# Editing a minibinder against a Rhodococcus tail assembly chaperone

Target, a tail assembly chaperone sequence from Rhodococcus sp. D2-41: MAVQKKARTAKPVIARELALEDFEEQALDALGSVPGITLILKTGEKVTIPHPMLVDDERQEVIERVQSGKDLDIKKVEVTDEDGNVTVEEVLGDTIDGEPAGAFSKRLALAILGEADYATFAAGGGKSGHVVLAWRTLTEGMDPKASN

Starting minibinder, 69 residues: MKALKYLLKRGDPDSALHVYFYLVGKAERGELTPEEEKYFKRAKEILEEASKNPEKYSSFQGFEEVLFR

Predicted starting complex, target first:
């Protein structure tokens, strides 16, 4: 008995009911993208950076807060202009709730992976820049106007 | 956008990365203002320079592939 499934030529019809994972696969395929990038760590463990469309809403909100700097405390700084006038500007600080914020790349990688996967990633020799690069690679092309 | 100016004044590639991600969505849509274009260009320059110096900035290897299209 043949074990190979044969693809059937089908009428191009969008199903009215799809399992969630089938819809996700079809949407990613239409975008020319993949569900994620899996990094194989020095420990042999695997960590997957998910495609942004597969990230749940709560996680997406955390990622967006990091990217916009809304996770950071506001700091007031004095700026002296060309004429010697001192003004007070509000800028993004380097603390979150009074504690050191750490590097942007780490905060973004933590947001993308979550605490548990980030801990595995870091212990396995991963660098936060790798996560951020993978994330940027996955998000590229979601706005085709920037395509070169 | 005073926040972006301050981040770029730090001059380090991690702050430049923040500016990059802050603006990249607008850049892809062609919606940057002239001032934002200057910040975005400067951020990319810092990141490109960092990507060429892996001994000092090991976490930024590979960003040249995304920045240079």
């Amino acid at each position: 008995m043949a074990v190979q499934k044969k693809a059937r030529t089908a009428k191009p019809v969008i199903a009215r009911e799809l399992a969630l994972e089938d819809f996700e696969e079809q949407a990613l395929d239409a975008l020319g993208s993949v569900p994620g990038i899996t990094l194989i760590l020095k420990t042999g463990e695997k960590v997957t950076i998910p495609h942004p469309m597969l990230v749940d809403d709560e996680r997406q909100e955390v990622i967006e807060r990091v990217q916009s700097g809304k996770d950071l405390d506001i700091k007031k700084v004095e700026v002296t202009d060309e004429d010697g006038n001192v003004t007070v500007e509000e800028v993004l600080g380097d603390t979150i709730d009074g504690e050191p914020a750490g590097a942007f790349s780490k905060r973004l990688a933590l947001a993308i992976l979550g605490e548990a996967d980030y801990a595995t990633f870091a212990a396995g020799g991963g660098k936060s820049g790798h996560v951020v690069l993978a994330w940027r690679t996955l998000t590229e092309g979601m706005d085709p106007k920037a395509s070169n | 956008m005073k926040a972006l100016k301050y981040l770029l004044k730090r001059g380090d590639p991690d702050s430049a990365l923040h500016v990059y991600f802050y603006l990249v969505g607008k850049a892809e849509r062609g919606e940057l203002t002239p001032e934002e274009e200057k910040y975005f260009k400067r951020a990319k320059e810092i990141l490109e320079e960092a990507s060429k110096n892996p001994e000092k900035y090991s976490s930024f290897q590979g960003f040249e592939e995304v920045l240079f299209r």

The site combines a helical face of the target, including Q67, F104, S105, L108, V132, L133 and R136, with strands carrying E89, V91 and L92. The binder's helix 2 lies on the helical face with helix 4 alongside, while helix 1 meets the strands.

All structures and effects come from comparing computed models of the complex, not from measurement. Each candidate is built on and judged against the template, the best design so far.

## Helix 2 and target R136

The first candidate combines K2N and E28W. Binder K2 rests on target E89, and binder E28 forms a salt bridge with target R136 while lying near the like-charged D143. The edits make predicted binding weaker. N2 only grazes E89, and W28 lies against target M142 and P144, which may be poor compensation for the lost salt bridge.

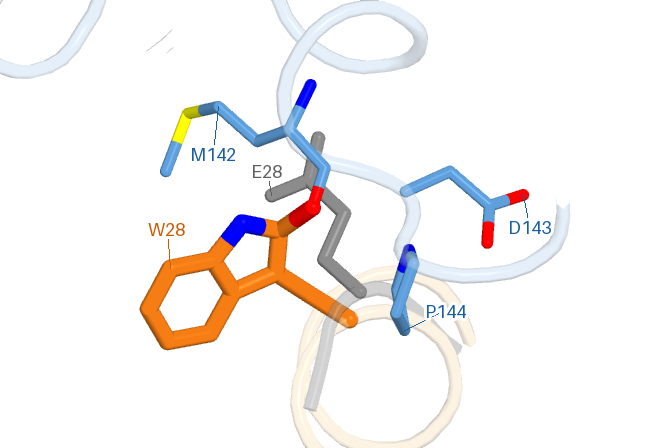
E28W near target M142, D143 and P144, with the old binder laid onto the new pose; old side chains are gray, new ones orange and target residues blue. Throughout, dashed lines are the polar contacts of just the one model drawn; the text goes by what most predictions agree on, which may be fewer bonds.

Next come F21M and E28L, which remove the same salt bridge and a binder ring nestled among target Q67, F104, L108, V132 and R136. Following these edits, the modelled complex is much less stable. No reliable pose emerges, so the loss cannot be traced to either substitution.

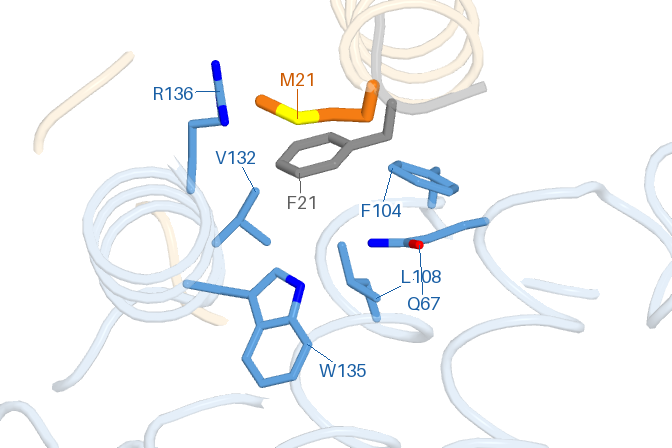
F21M laid onto the earlier pose, among target F104, L108, V132 and R136.

F21Y, E28R and S58R alter those two positions and a binder serine that hydrogen-bonds to target K127. If the binder undergoes these edits, its complex is expected to form far less readily. The placement is again uncertain. Plausibly, the tyrosine hydroxyl suits the largely nonpolar pocket poorly, and the arginines are repelled by target R136 and K127.

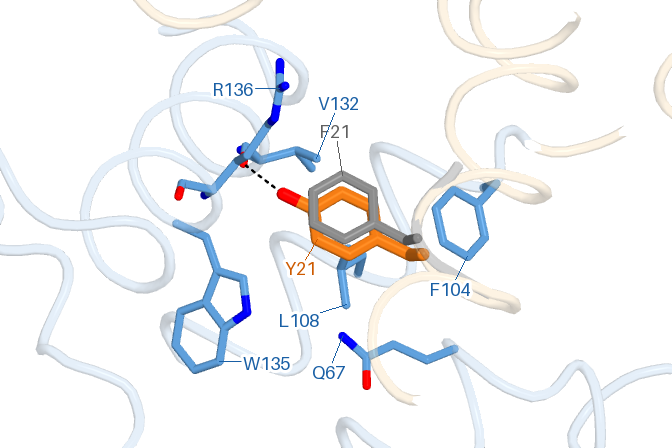
F21Y among target Q67, F104, L108, V132 and R136.

A3S changes a binder residue resting on target L92, and E28D shortens the acid paired with target R136. Computed for this pair: tighter binding. S3 touches target V91 and L92 and hydrogen-bonds to the L92 backbone, while D28 keeps the salt bridge without the close charge clash with target D143. Either change could explain the gain, and both enter the template.

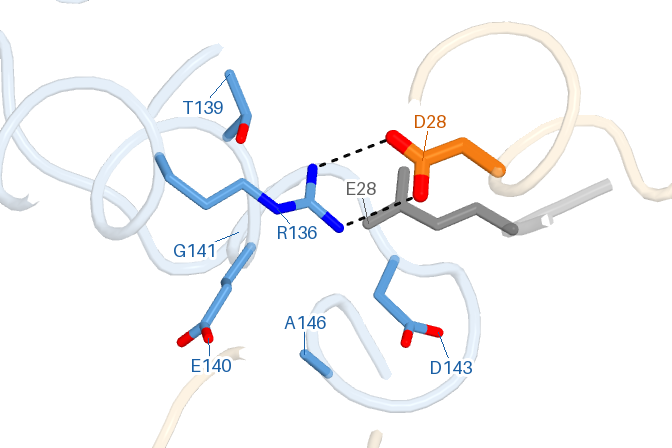
E28D near target R136, E140 and D143.

## Helix 1 and contacts across the site

The next candidate carries Y6W, S58D and R69K, at binder positions that respectively touch target V77 and V91, hydrogen-bond to K127, and rest on E140. These edits make predicted binding essentially no different. W6 covers the same valines, D58 forms a salt bridge with K127, and K69 nearly loses E140. The effects may be small or may cancel, and the template stays.

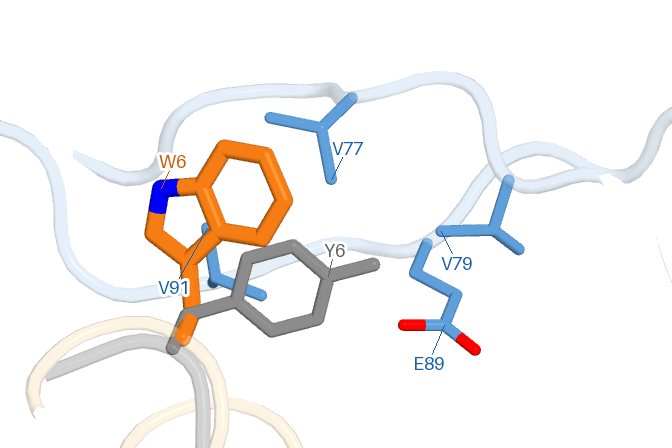
Y6W beside target V77, V79, E89 and V91.

K2W replaces a lysine now salt-bridged to target E89, while V24D and G62W alter binder residues that just brush target R136 and L133. Following these edits, the complex is predicted to be much less stable. W2 lies on target V79 and E89, D24 pairs with R136, and W62 adds little contact. The lost lysine charge, an acid placed close to binder D28, or bulk at a loop glycine could each contribute.

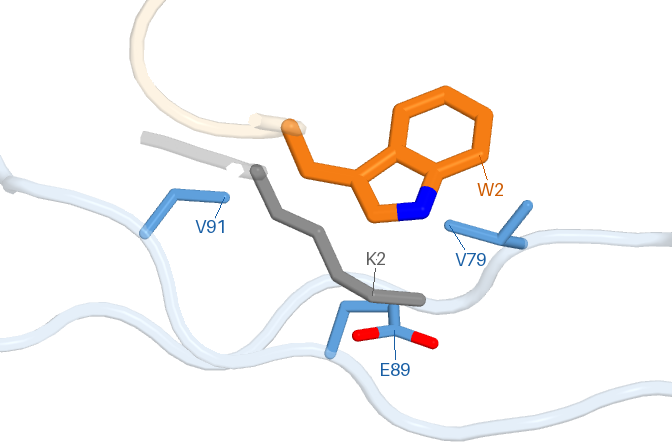
K2W beside target V79, E89 and V91.

F21N and Y22K replace the binder's ring in the pocket by target F104 and its neighbour on target S68. With these edits, the modelled complex forms less readily. N21 hydrogen-bonds to target Q67 and still touches F104, but leaves L108, V132 and R136; K22 bonds to the S68 backbone. The new hydrogen bonds apparently do not repay the lost aromatic packing.

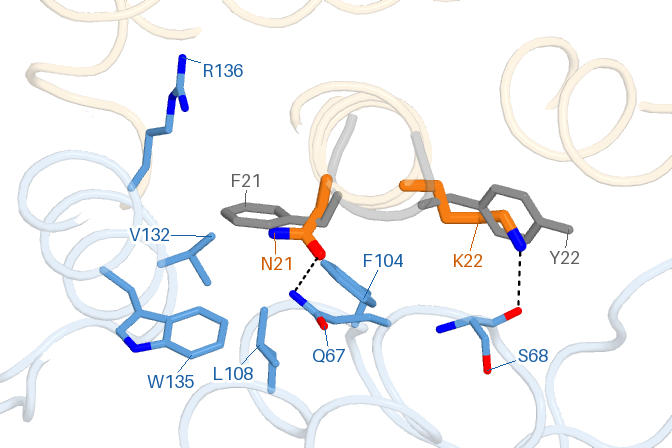
F21N and Y22K near target Q67, S68, F104 and V132.

R10K, E48L and E65I change binder residues that have no persistent target contact in the template. The computed result is tighter binding. K10 forms a salt bridge with target D94, and binder S58 settles against target K127, whereas L48 and I65 make no steady contact. The salt bridge is a plausible cause, though it is not isolated, and all three edits join the template.

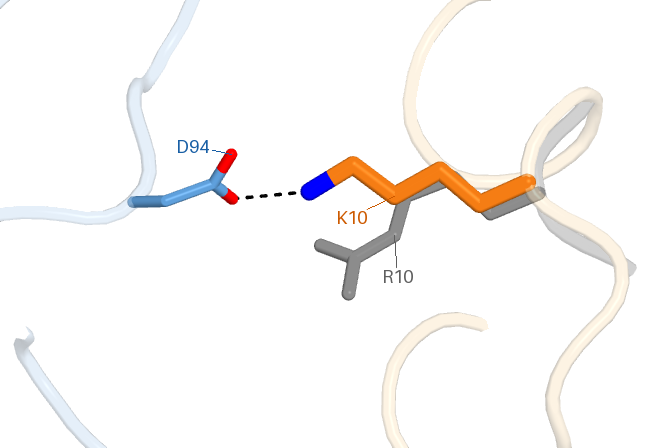
R10K beside target D94.

## The loop and the helical face

Q61E adds a charge to a binder loop residue that skims target H130 and L133. It makes predicted binding about the same and is not kept. E61 only brushes L133, probably too peripheral a contact for the charge to matter.

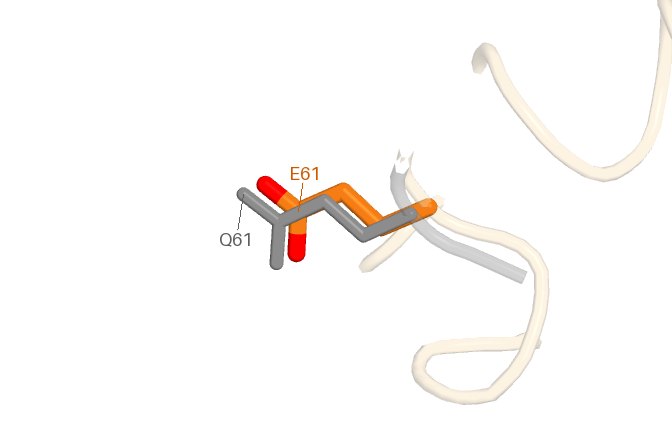
Q61E, with no target residue close enough to be drawn.

K2I, D28W and G62A alter the binder's contact with target E89, its acid against R136 and D143, and its glycine near L133. Following these edits, the modelled complex is far less stable. I2 moves onto target L92, W28 lies on target T139 and D143, and A62 adds little. The R136 salt bridge goes, as do the bonds from binder S3 to the L92 backbone and from binder K10 to target D94. S3 bonds to E89 instead, but losses at both ends of the site likely dominate.

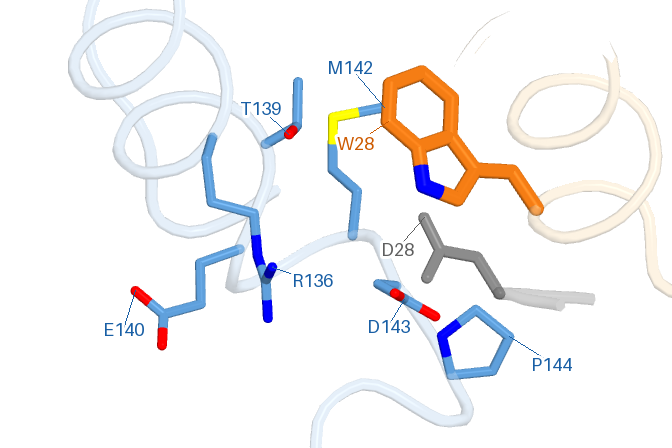
D28W near target R136, T139 and D143.

D28S and R69Y remove the binder's salt bridges to target R136 and E140, and Q61F enlarges the residue skimming H130 and L133. If the binder undergoes these edits, its complex is expected to form less readily. The pose shifts: S28 has no lasting contact, F61 meets L133, and Y69 reaches target V34. Binder Y20 also trades its hydrogen bond to R136 for one to E140. The charge pairs may have helped hold the earlier orientation.

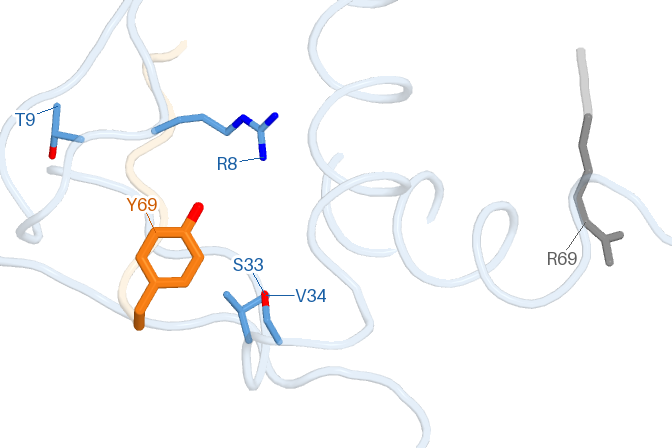
R69Y near target R8, T9, S33 and V34, with the old binder laid onto the new pose.

The next edits are Y20E, A27Y and G62M. Binder Y20 both lies against and hydrogen-bonds to target R136, A27 has no regular partner, and G62 grazes target L133. Computed for this set: much weaker binding. E20 pairs with R136 and M62 rests on L133, while Y27 finds no partner. Binder V24 and D28 both lose their hold on R136, suggesting that the new salt bridge displaces a better arrangement.

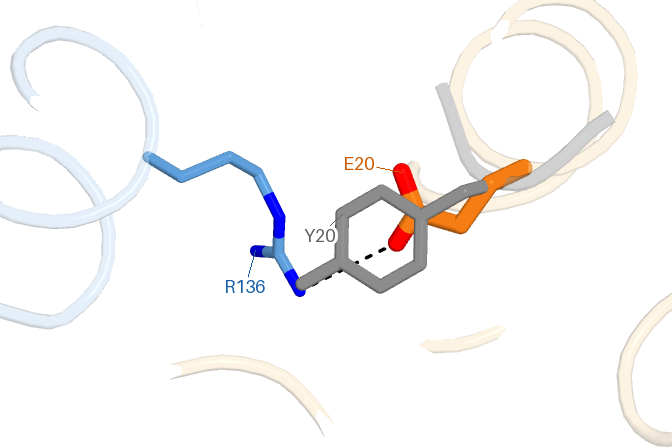
Y20E beside target R136.

L17N and V66S put polar groups where the binder packs against target F104 and S105, and against L133 and R136, respectively. They make predicted binding weaker. The binder shifts, with N17 touching target F104 and V132, and S66 making a backbone-to-backbone hydrogen bond with target T38. Binder Y20 loses its hydrogen bond to R136. The nonpolar side chains probably help seat helices 2 and 4.

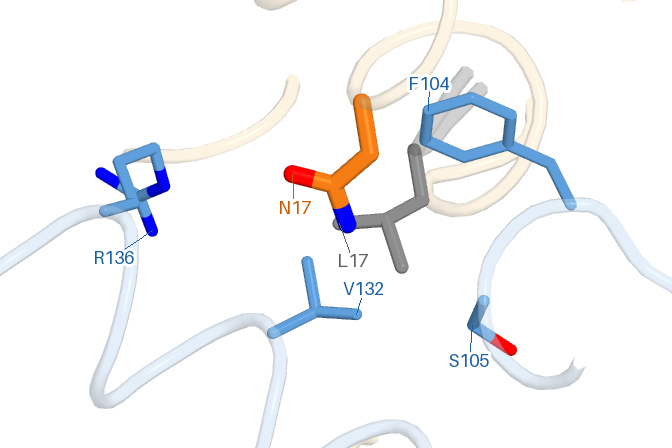
L17N among target F104, S105, V132 and R136.

D14L and F63W come next. Binder D14 hydrogen-bonds to the backbone of target F104 and S105 and to the S105 side chain, while binder F63 lies on target G129, V132 and L133. Following these edits, the predicted complex is much less stable. Its pose is unresolved. Leucine cannot replace the aspartate's hydrogen bonds and tryptophan may be too large, but their effects are not separated.

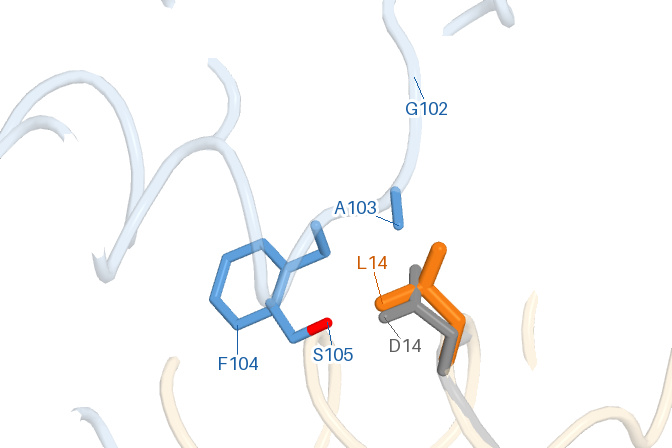
D14L laid onto the earlier pose, beside target G102, A103, F104 and S105.

H18Y replaces a binder histidine that touches target F104 and bonds to the Q67 backbone, and D28L removes the acid facing target R136. With these edits, the complex is expected to form far less readily. Y18 bonds to the backbone of target S68 instead, binder Y22 loses its contact with S68, and L28 scarcely reaches R136. The K10 salt bridge to target D94 also disappears. Both crowding by the larger ring and the missing acid may contribute.

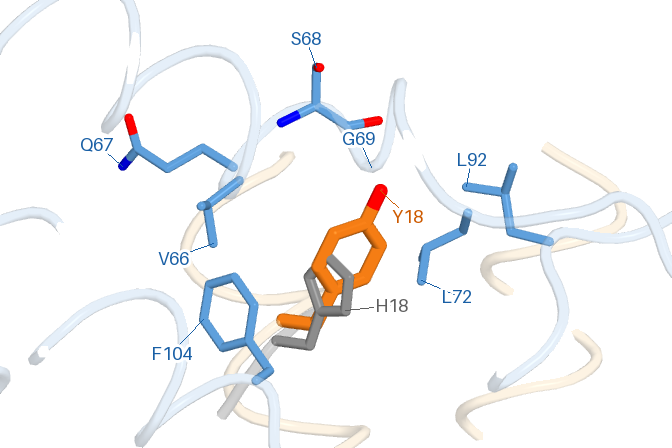
H18Y near target Q67, S68, G69 and F104.

## Helix 1, the loop and helix 4

Y6W now appears alone, replacing a binder tyrosine that rests on target V91 and hydrogen-bonds to K75. The computed result is roughly unaltered binding, and Y6 stays. W6 covers target V77 and V91 but lacks the hydrogen bond, apparently an even exchange.

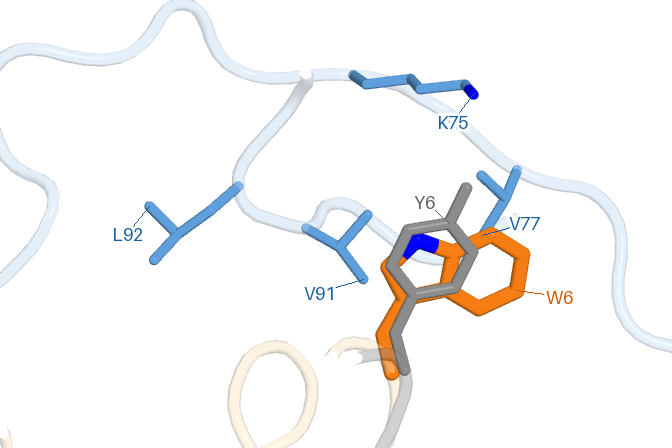
Y6W beside target K75, V77, V91 and L92.

S59N lengthens a binder loop residue lying at the fringe of target K127, G129 and H130. It makes predicted binding stronger and enters the template. N59 hydrogen-bonds to target S105 and the G129 backbone. The amide likely reaches partners that serine is too short to engage.

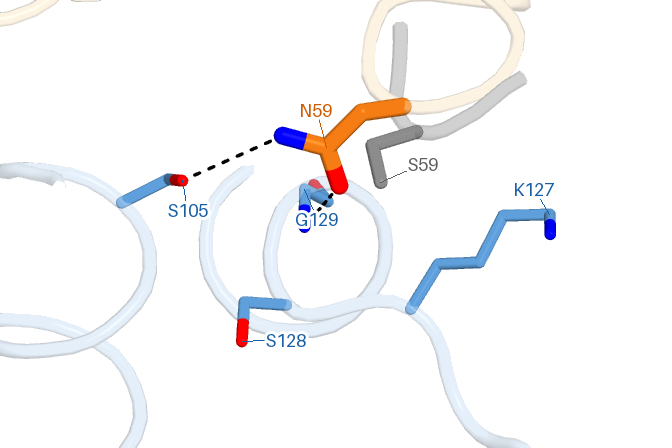
S59N near target S105, K127, S128 and G129.

G62N and I65M change the binder glycine that grazes target L133 and the isoleucine that now rests on it. Following these edits, the modelled complex is about equally stable, and neither is kept. N62 stays marginal and M65 preserves the packing, so the interface changes little.

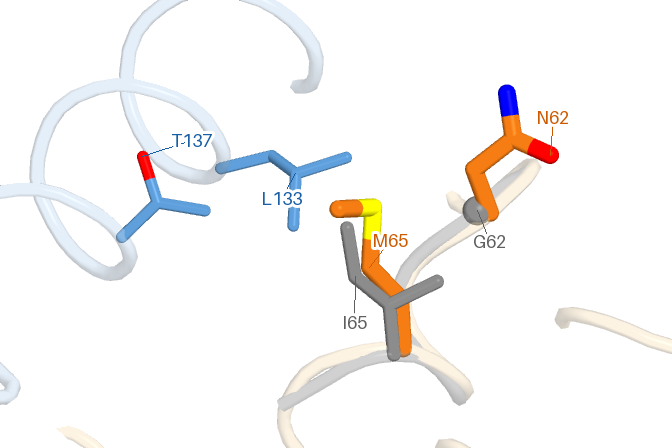
I65M and G62N near target L133 and T137.

## The resulting design

The best design carries A3S, R10K, E28D, E48L, S59N and E65I. Its interface is confidently modelled, and its predicted binding is far stronger than that of the starting design.

Final sequence: MKSLKYLLKKGDPDSALHVYFYLVGKADRGELTPEEEKYFKRAKEILLEASKNPEKYSNFQGFEIVLFR

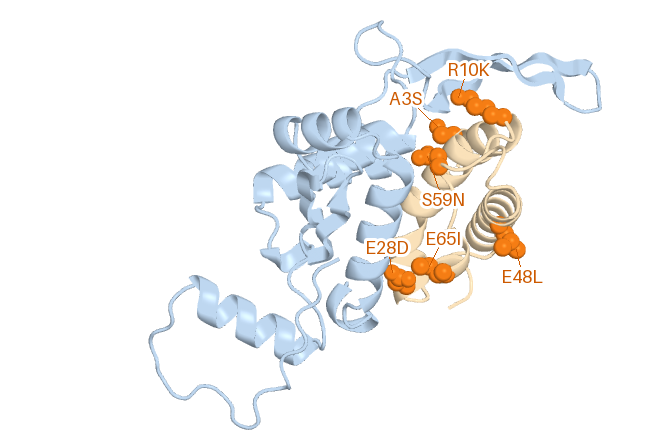
The final complex, with the target pale blue, the binder pale orange and the side chains that differ from the start as orange spheres.

## What the target wants

The predictions favor a nonpolar core: binder F21 among target F104, L108 and V132, L17 beside it, and F63 and V66 on target L133. Around target R136 they favor an aromatic hydrogen-bonding residue at binder position 20 and an acid at 28, aspartate in the best design. Most of these preferences are inferred from combined edits.

Compact polar side chains suit the target's exposed backbone, as with binder S3 at L92, D14 at F104 and S105, H18 at Q67, and N59 at G129 and S105. Only N59 has an individually isolated predicted benefit. Basic residues at binder positions 10 and 69 complement target D94 and E140. Position 6 accepts tyrosine or tryptophan, and 61 accepts glutamine or glutamate.

The predictions argue against replacing F21, making the core polar, or removing the acids at binder positions 14 and 28. Extra acids at 20 or 24 also appear only in much poorer candidates, so a new salt bridge to target R136 does not by itself indicate a better design.